A leucine sits on one strand of this target, an oily side chain in a binding site otherwise rich in glutamates. The target is a lipocalin-like domain-containing protein from Bacteroidota, and its partner here is a helical minibinder of 84 residues.

Target sequence: MSCNSQKQEDPKLIGKWNGSLKDSETGGSVEKIILEFTKDGKFIQYLGEGKMQNTIESTYEIQDDKIITVENETKEKAEGSYSVKNDTLTITYEGVENKYVKLK

Starting binder: QSKRKEERRLFIRLYIEVKEYFKKNPDSPVLKKVFRIVFKRVQKASSSFDELAERLKELFKNSGVDSSIIEELERIFERVLKSQ

Predicted complex (target, then binder):
Amino acid sequence: MSCNSQKQEDPKLIGKWNGSLKDSETGGSVEKIILEFTKDGKFIQYLGEGKMQNTIESTYEIQDDKIITVENETKEKAEGSYSVKNDTLTITYEGVENKYVKLK
Amino acid sequence: QSKRKEERRLFIRLYIEVKEYFKKNPDSPVLKKVFRIVFKRVQKASSSFDELAERLKELFKNSGVDSSIIEELERIFERVLKSQ
């Protein structure tokens, strides 16, 4: 009797990643973004800091080079291509690249 | 390609304006939801301004939002659209 082993894991993805939303006209940072991937399948996005911080909680799973997420509150699905090279995570949604650097 | 880039620019501009309004009203649950909705559109570049407006109208209808908040958000939308 075999266990289900279809769940993919990428240990390099686990942890927190720092990025920013940039104004394409000025190049200035509009918002601080932290992404968190946990070992138990949670994907949490932290937008901003302190009292104004907003969070979006999801579950995630990995299929090949893609991260599939389902937002807890809305049940919205999203699919992004990703890669981890050195301490840089790149996630691409519909051709839009977003880059993050590993925290600590 | 250029349409998607232009849409993303508008959503980033909207995000900036909503964030400035949110700073004045940091405890508003409705503004926190608007903020998250706008952020997701910036991140994915997957919908039009018209679709966003429709979703926000539904949110306002169902949540009993103060009319002053609705009016200011409408002004923000119009300001961003005029910046095209």

That leucine is target Leu21, and the binder faces it with helices 1 and 2. All structures and binding outcomes here are computer predictions, not measurements. Each trial changes the current lead, the best binder so far, and its changes carry forward only if they improve on it.

## Trial 1: Pro26 and Phe39

In p.Pro26Ile + p.Phe39Asn, the binder gives up a loop proline that grazes target Lys51 and a helix 2 ring resting on target Ile33, Leu47 and Ile56. Predicted association is less favorable than for the current lead. Asn39 reaches only Leu47, and Ile26 makes no lasting contact. A small polar group probably covers this oily patch poorly, though the loop change may also matter.

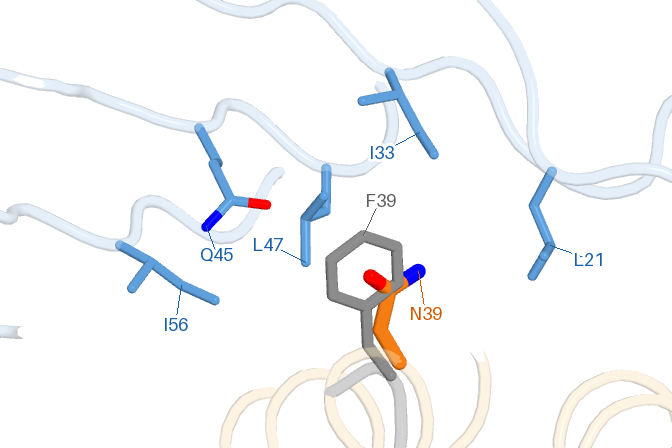
p.Phe39Asn near target Ile33, Leu47 and Ile56, with the old side chain gray, the new one orange and target residues blue. Dashes in these pictures mark polar contacts in a single prediction; the discussion ignores those that don't recur across predictions.

## Trial 2: Tyr15

On helix 1, p.Tyr15Phe trims the hydroxyl from a ring that lies against target Leu21, Val30 and Glu31 and hydrogen-bonds to Glu31. This yields a binder predicted to grip more firmly, and it becomes the current lead. Phe15 loses the hydrogen bond but keeps the packing, while binder Ile12 and Phe35 now meet target Asp23 and Leu47, respectively. Perhaps the bond never repaid the cost of pulling the hydroxyl from water.

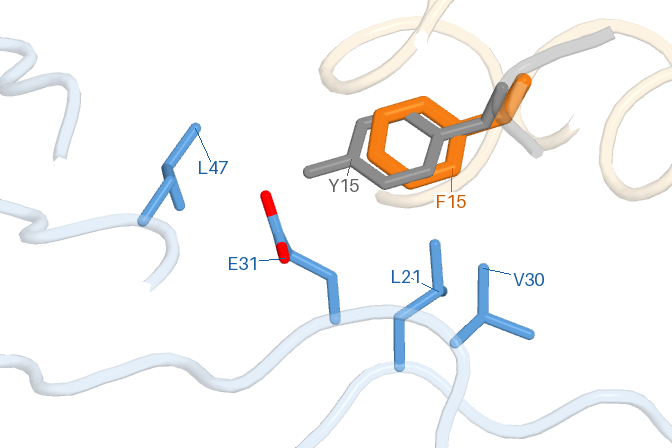
p.Tyr15Phe beside target Leu21, Val30, Glu31 and Leu47.

## Trial 3: Ile12 and Lys32

Consider p.Ile12Asn + p.Lys32Arg, which alters a helix 1 contact with target Asp23 and a helix 2 contact with target Asn54. Predicted binding worsens sharply. No reliable bound arrangement emerges, so there are no contacts to inspect. Losing the hydrophobic isoleucine is a plausible cause, but it is not tested alone.

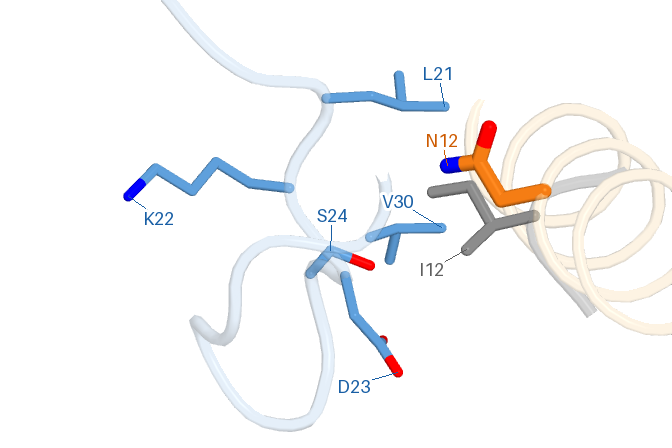
p.Ile12Asn laid onto the earlier design's pose, near target Leu21, Asp23 and Val30.

## Trial 4: Ile12, Lys32 and Val42

Next, p.Ile12Met + p.Lys32Arg + p.Val42Tyr replaces residues touching target Asp23, Asn54 and Leu21, respectively. With these applied, binding is expected to weaken. Met12 spans target Leu21, Asp23 and Val30, Arg32 hydrogen-bonds to Asn54 and nearby target backbone, and Tyr42 stays on Leu21. However, binder Gln43 and Lys44 both leave target Tyr93, and Lys44 also leaves target Ala78. Those losses may outweigh the gains.

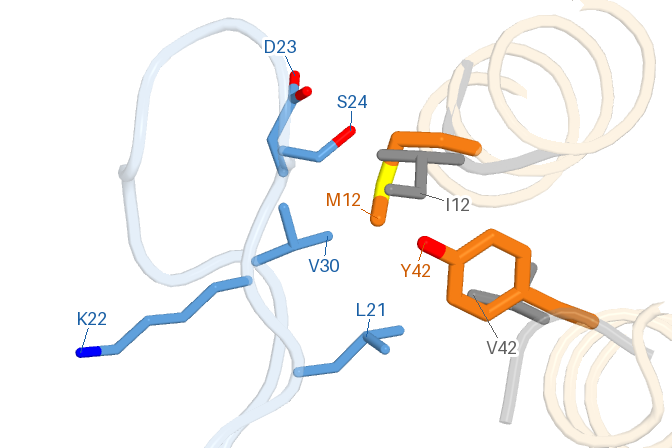
p.Ile12Met + p.Val42Tyr near target Leu21, Asp23 and Val30.

## Trial 5: Ser28

The change p.Ser28Asp puts a charge at a loop position with no regular target contact. It leaves a far weaker binder in the prediction. Asp28 also stays off the target, while binder Arg9 and Ile12 lose their packing against target Glu25 and Asp23. The local contacts do not explain so large a drop.

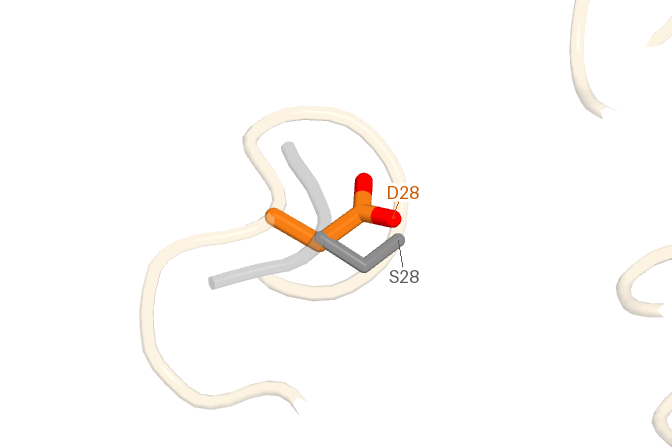
p.Ser28Asp, with no target residue close enough to draw.

## Trial 6: Arg13, Phe39 and Gln43

With p.Arg13Met + p.Phe39Ile + p.Gln43Trp, both helices change. Arg13 forms a salt bridge with target Glu25, Phe39 covers the oily patch, and Gln43 hydrogen-bonds to target Gln45 and leans on target Tyr93. Computed association is strongly disfavored, with no dependable placement of the binder. Lost charge, a lost ring or crowding by tryptophan could each contribute.

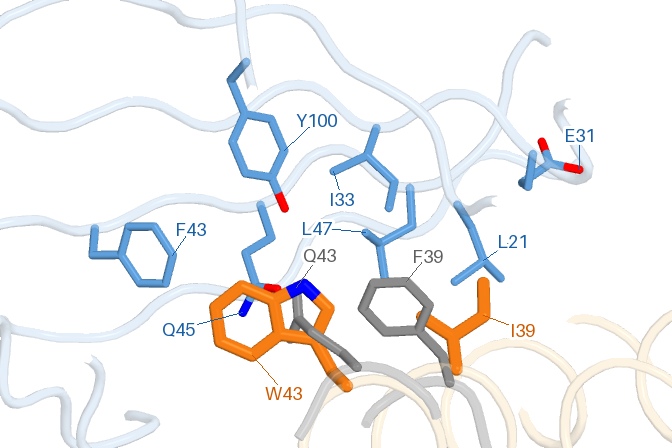
p.Phe39Ile + p.Gln43Trp near target Ile33, Gln45, Leu47 and Tyr100.

## Trial 7: Arg9 and Ala45

In p.Arg9Lys + p.Ala45Trp, the outgoing arginine pairs with target Glu25, and the alanine, just past helix 2, brushes target Glu94 and Val96. The resulting binder is predicted to grip less firmly. Lys9 keeps the salt bridge, while Trp45 only skims Glu94. The added bulk seems to buy nothing, though either change could be responsible.

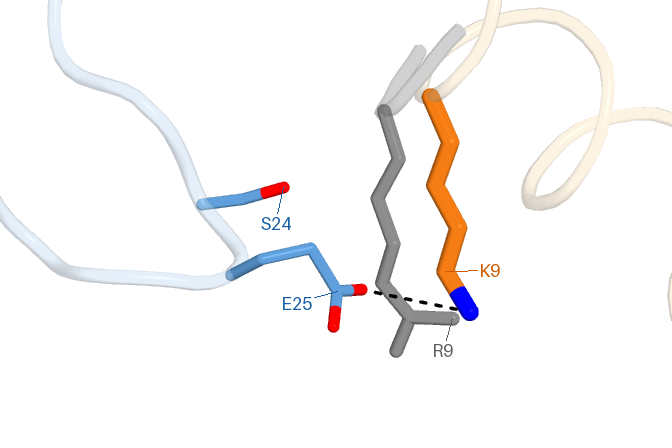
p.Arg9Lys beside target Ser24 and Glu25.

## Trial 8: Lys44

Take p.Lys44Phe, which replaces a helix 2 lysine lying across target Ala78 and Tyr93. It worsens modelled binding. Phe44 touches the same pair, and elsewhere binder Arg4 gains a salt bridge to target Glu94 while binder Lys23 leaves target Met52. A rigid ring may suit this spot less than a flexible chain with a polar tip.

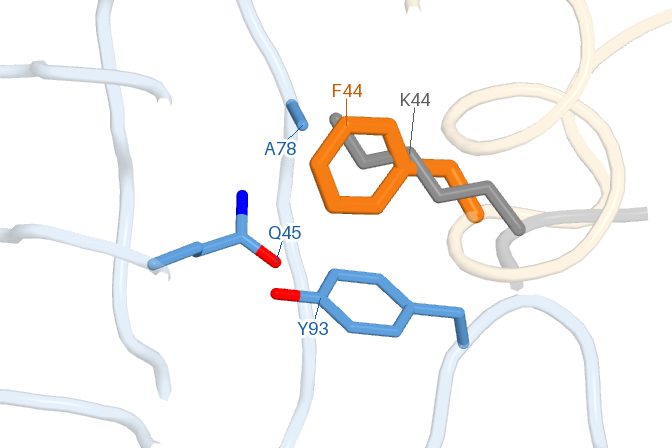
p.Lys44Phe near target Gln45, Ala78 and Tyr93.

## Trial 9: Ser46

The change p.Ser46Lys lengthens a loop residue that has no settled partner on the target. When it is applied, binding is expected to stay about the same. Lys46 finds no partner either, which probably explains the indifference. The current lead keeps its serine.

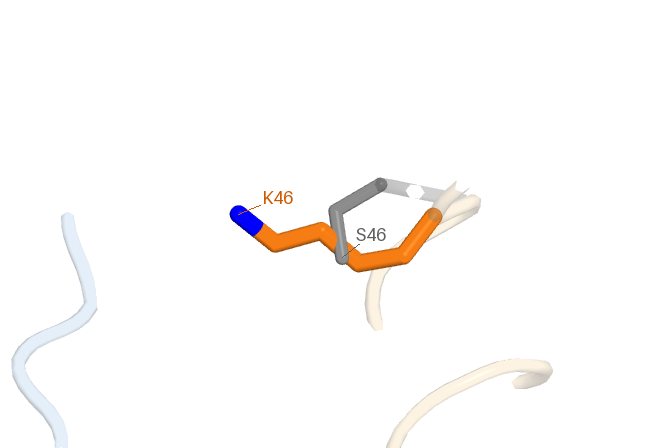
p.Ser46Lys, with no target residue near enough to show.

## Trial 10: Lys32, Lys44 and Ser46

In p.Lys32Arg + p.Lys44Gln + p.Ser46Lys, the first lysine touches target Asn54, the second touches target Ala78 and Tyr93, and the serine has no steady partner. The combination leaves a stronger predicted binder, and all three changes enter the current lead.

Arg32 hydrogen-bonds to Asn54 and the backbone of target Gln53, Gln44 stays on Tyr93, and Lys46 hydrogen-bonds to the backbone of target Lys77. These polar links may account for the gain, but no single change can claim it.

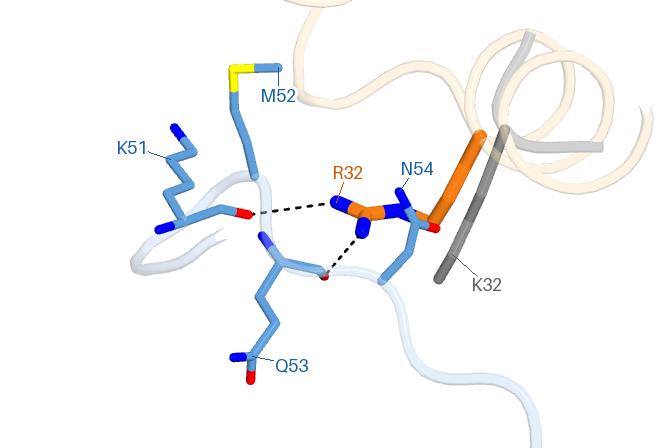
p.Lys32Arg beside target Lys51, Met52, Gln53 and Asn54.

## Trial 11: Phe15

With p.Phe15Tyr, the hydroxyl returns to the ring lying on target Leu21, Val30 and Glu31. Predicted association is disfavored relative to the current lead. The Glu31 hydrogen bond reappears, but binder Phe35 leaves target Leu47, among other losses. This mirrors trial 2 and suggests that the plain ring lets its neighbors settle better.

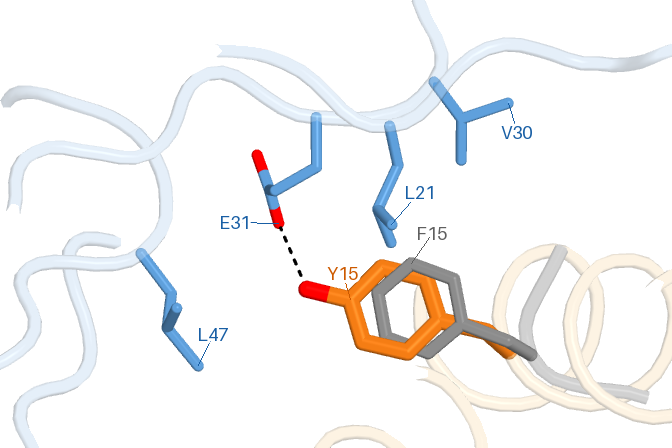
p.Phe15Tyr beside target Leu21, Val30, Glu31 and Leu47.

## Trial 12: Phe39, Lys40 and Val42

All of p.Phe39Leu + p.Lys40Arg + p.Val42Gly falls on helix 2. Phe39 covers target Leu21, Ile33 and Leu47, and Val42 also meets Leu21. Lys40 lies along target Ile56 and pairs with target Glu71 and Glu76. The predicted grip is far looser, and no convincing complex forms. Smaller side chains probably strip away packing, and glycine may destabilize the helix.

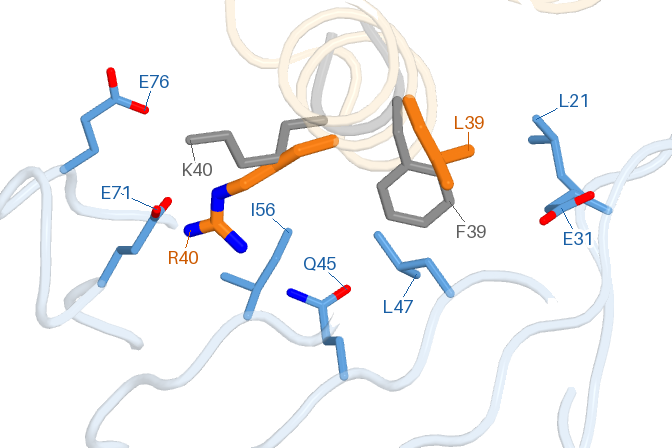
p.Phe39Leu + p.Lys40Arg near target Leu47, Ile56, Glu71 and Glu76.

## Trial 13: Lys19 and Gln44

Consider p.Lys19Tyr + p.Gln44Met. Lys19, on helix 1, hydrogen-bonds to the backbone of target Val30 and pairs with target Glu31, while Gln44 rests on target Tyr93. Computed binding worsens greatly. Tyr19 instead lies against target Val30, Gly48 and Met52, Met44 shifts to target Ala78, and contacts rearrange along both helices. Losing the lysine's polar anchor may be part of the cause.

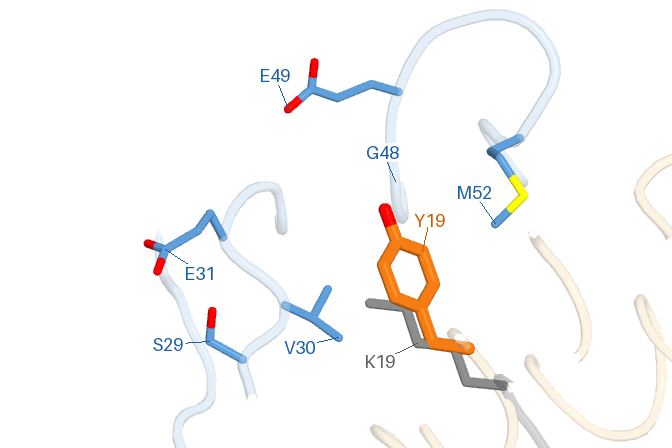
p.Lys19Tyr near target Val30, Glu31, Gly48 and Met52.

## Trial 14: Phe15 and Arg36

The pair p.Phe15Gly + p.Arg36Leu removes the ring over target Leu21, Val30 and Glu31, along with an arginine that hydrogen-bonds to target Asn54, touches target Ile56 and pairs with target Glu73. With both applied, binding is expected to weaken severely. Gly15 makes no lasting contact, and Leu36 keeps the packing without the polar bonds. Either loss could be costly.

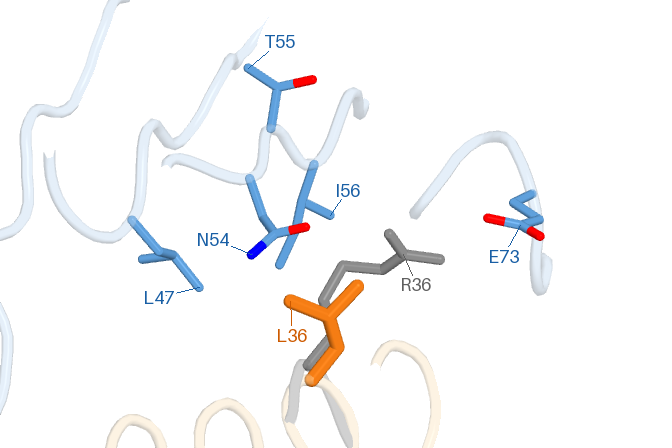
p.Arg36Leu near target Asn54, Ile56 and Glu73.

## Trial 15: Ile12 and Val42

In p.Ile12Met + p.Val42Tyr, the outgoing residues touch target Asp23 and Leu21, respectively. The pair leaves a stronger predicted binder, which becomes the current lead. Met12 spreads across target Leu21, Asp23 and Val30, and Tyr42 rests on Leu21, plausibly burying it more fully.

Both changes were part of the setback in trial 4. That binder differs from this one only in having Lys44 and Ser46, so the end of helix 2 and its loop appear to influence how the combination fares.

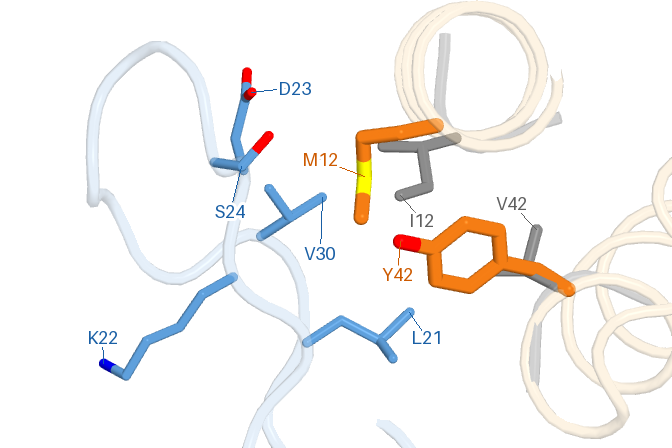
p.Ile12Met + p.Val42Tyr beside target Leu21, Asp23 and Val30.

## Trial 16: Ala45

The change p.Ala45His enlarges a loop residue now nestled against target Glu94 and Val96. Predicted association is less favorable than for the current lead. His45 keeps both neighbors, and binder Arg41 and Tyr42 even gain polar links to the target, so the contacts do not explain the decline.

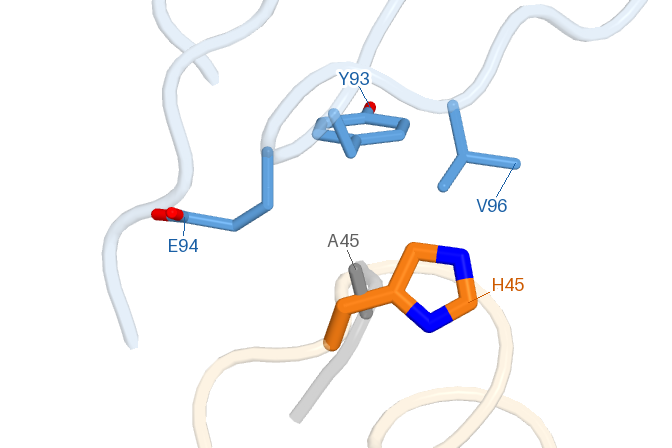
p.Ala45His near target Tyr93, Glu94 and Val96.

## What this target wants

The best design is the one from trial 15, carrying p.Ile12Met + p.Tyr15Phe + p.Lys32Arg + p.Val42Tyr + p.Lys44Gln + p.Ser46Lys. Its predicted binding is far better than the starting binder's, and its interface is modelled with confidence.

Final binder: QSKRKEERRLFMRLFIEVKEYFKKNPDSPVLRKVFRIVFKRYQQAKSSFDELAERLKELFKNSGVDSSIIEELERIFERVLKSQ

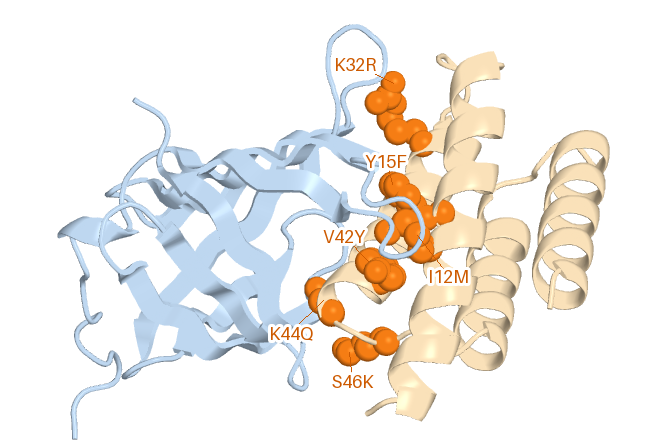
The final complex, with the target pale blue, the binder pale orange and side chains that differ from the start as orange spheres.

The predictions favor a hydrophobic center, with binder Met12, Phe15, Phe39 and Tyr42 gathered around target Leu21, and Phe39 extending over target Ile33, Leu47 and Ile56. The cleanest evidence is at position 15, where phenylalanine beats tyrosine in both directions.

Around that center, they favor long, positively charged side chains. Binder Arg9, Lys19, Arg36 and Lys40 meet target glutamates, while Arg32 hydrogen-bonds to target Gln53 and Asn54. Near target Tyr93, the favored binder has glutamines at 43 and 44 and a small alanine at 45.

The predictions disfavor aspartate at binder position 28 and rings at 44 or 45. They also argue against shrinking the central side chains, putting asparagine at 12 or 39, or removing the surrounding positive charges, although those lessons come from combined changes and are less certain for any one position.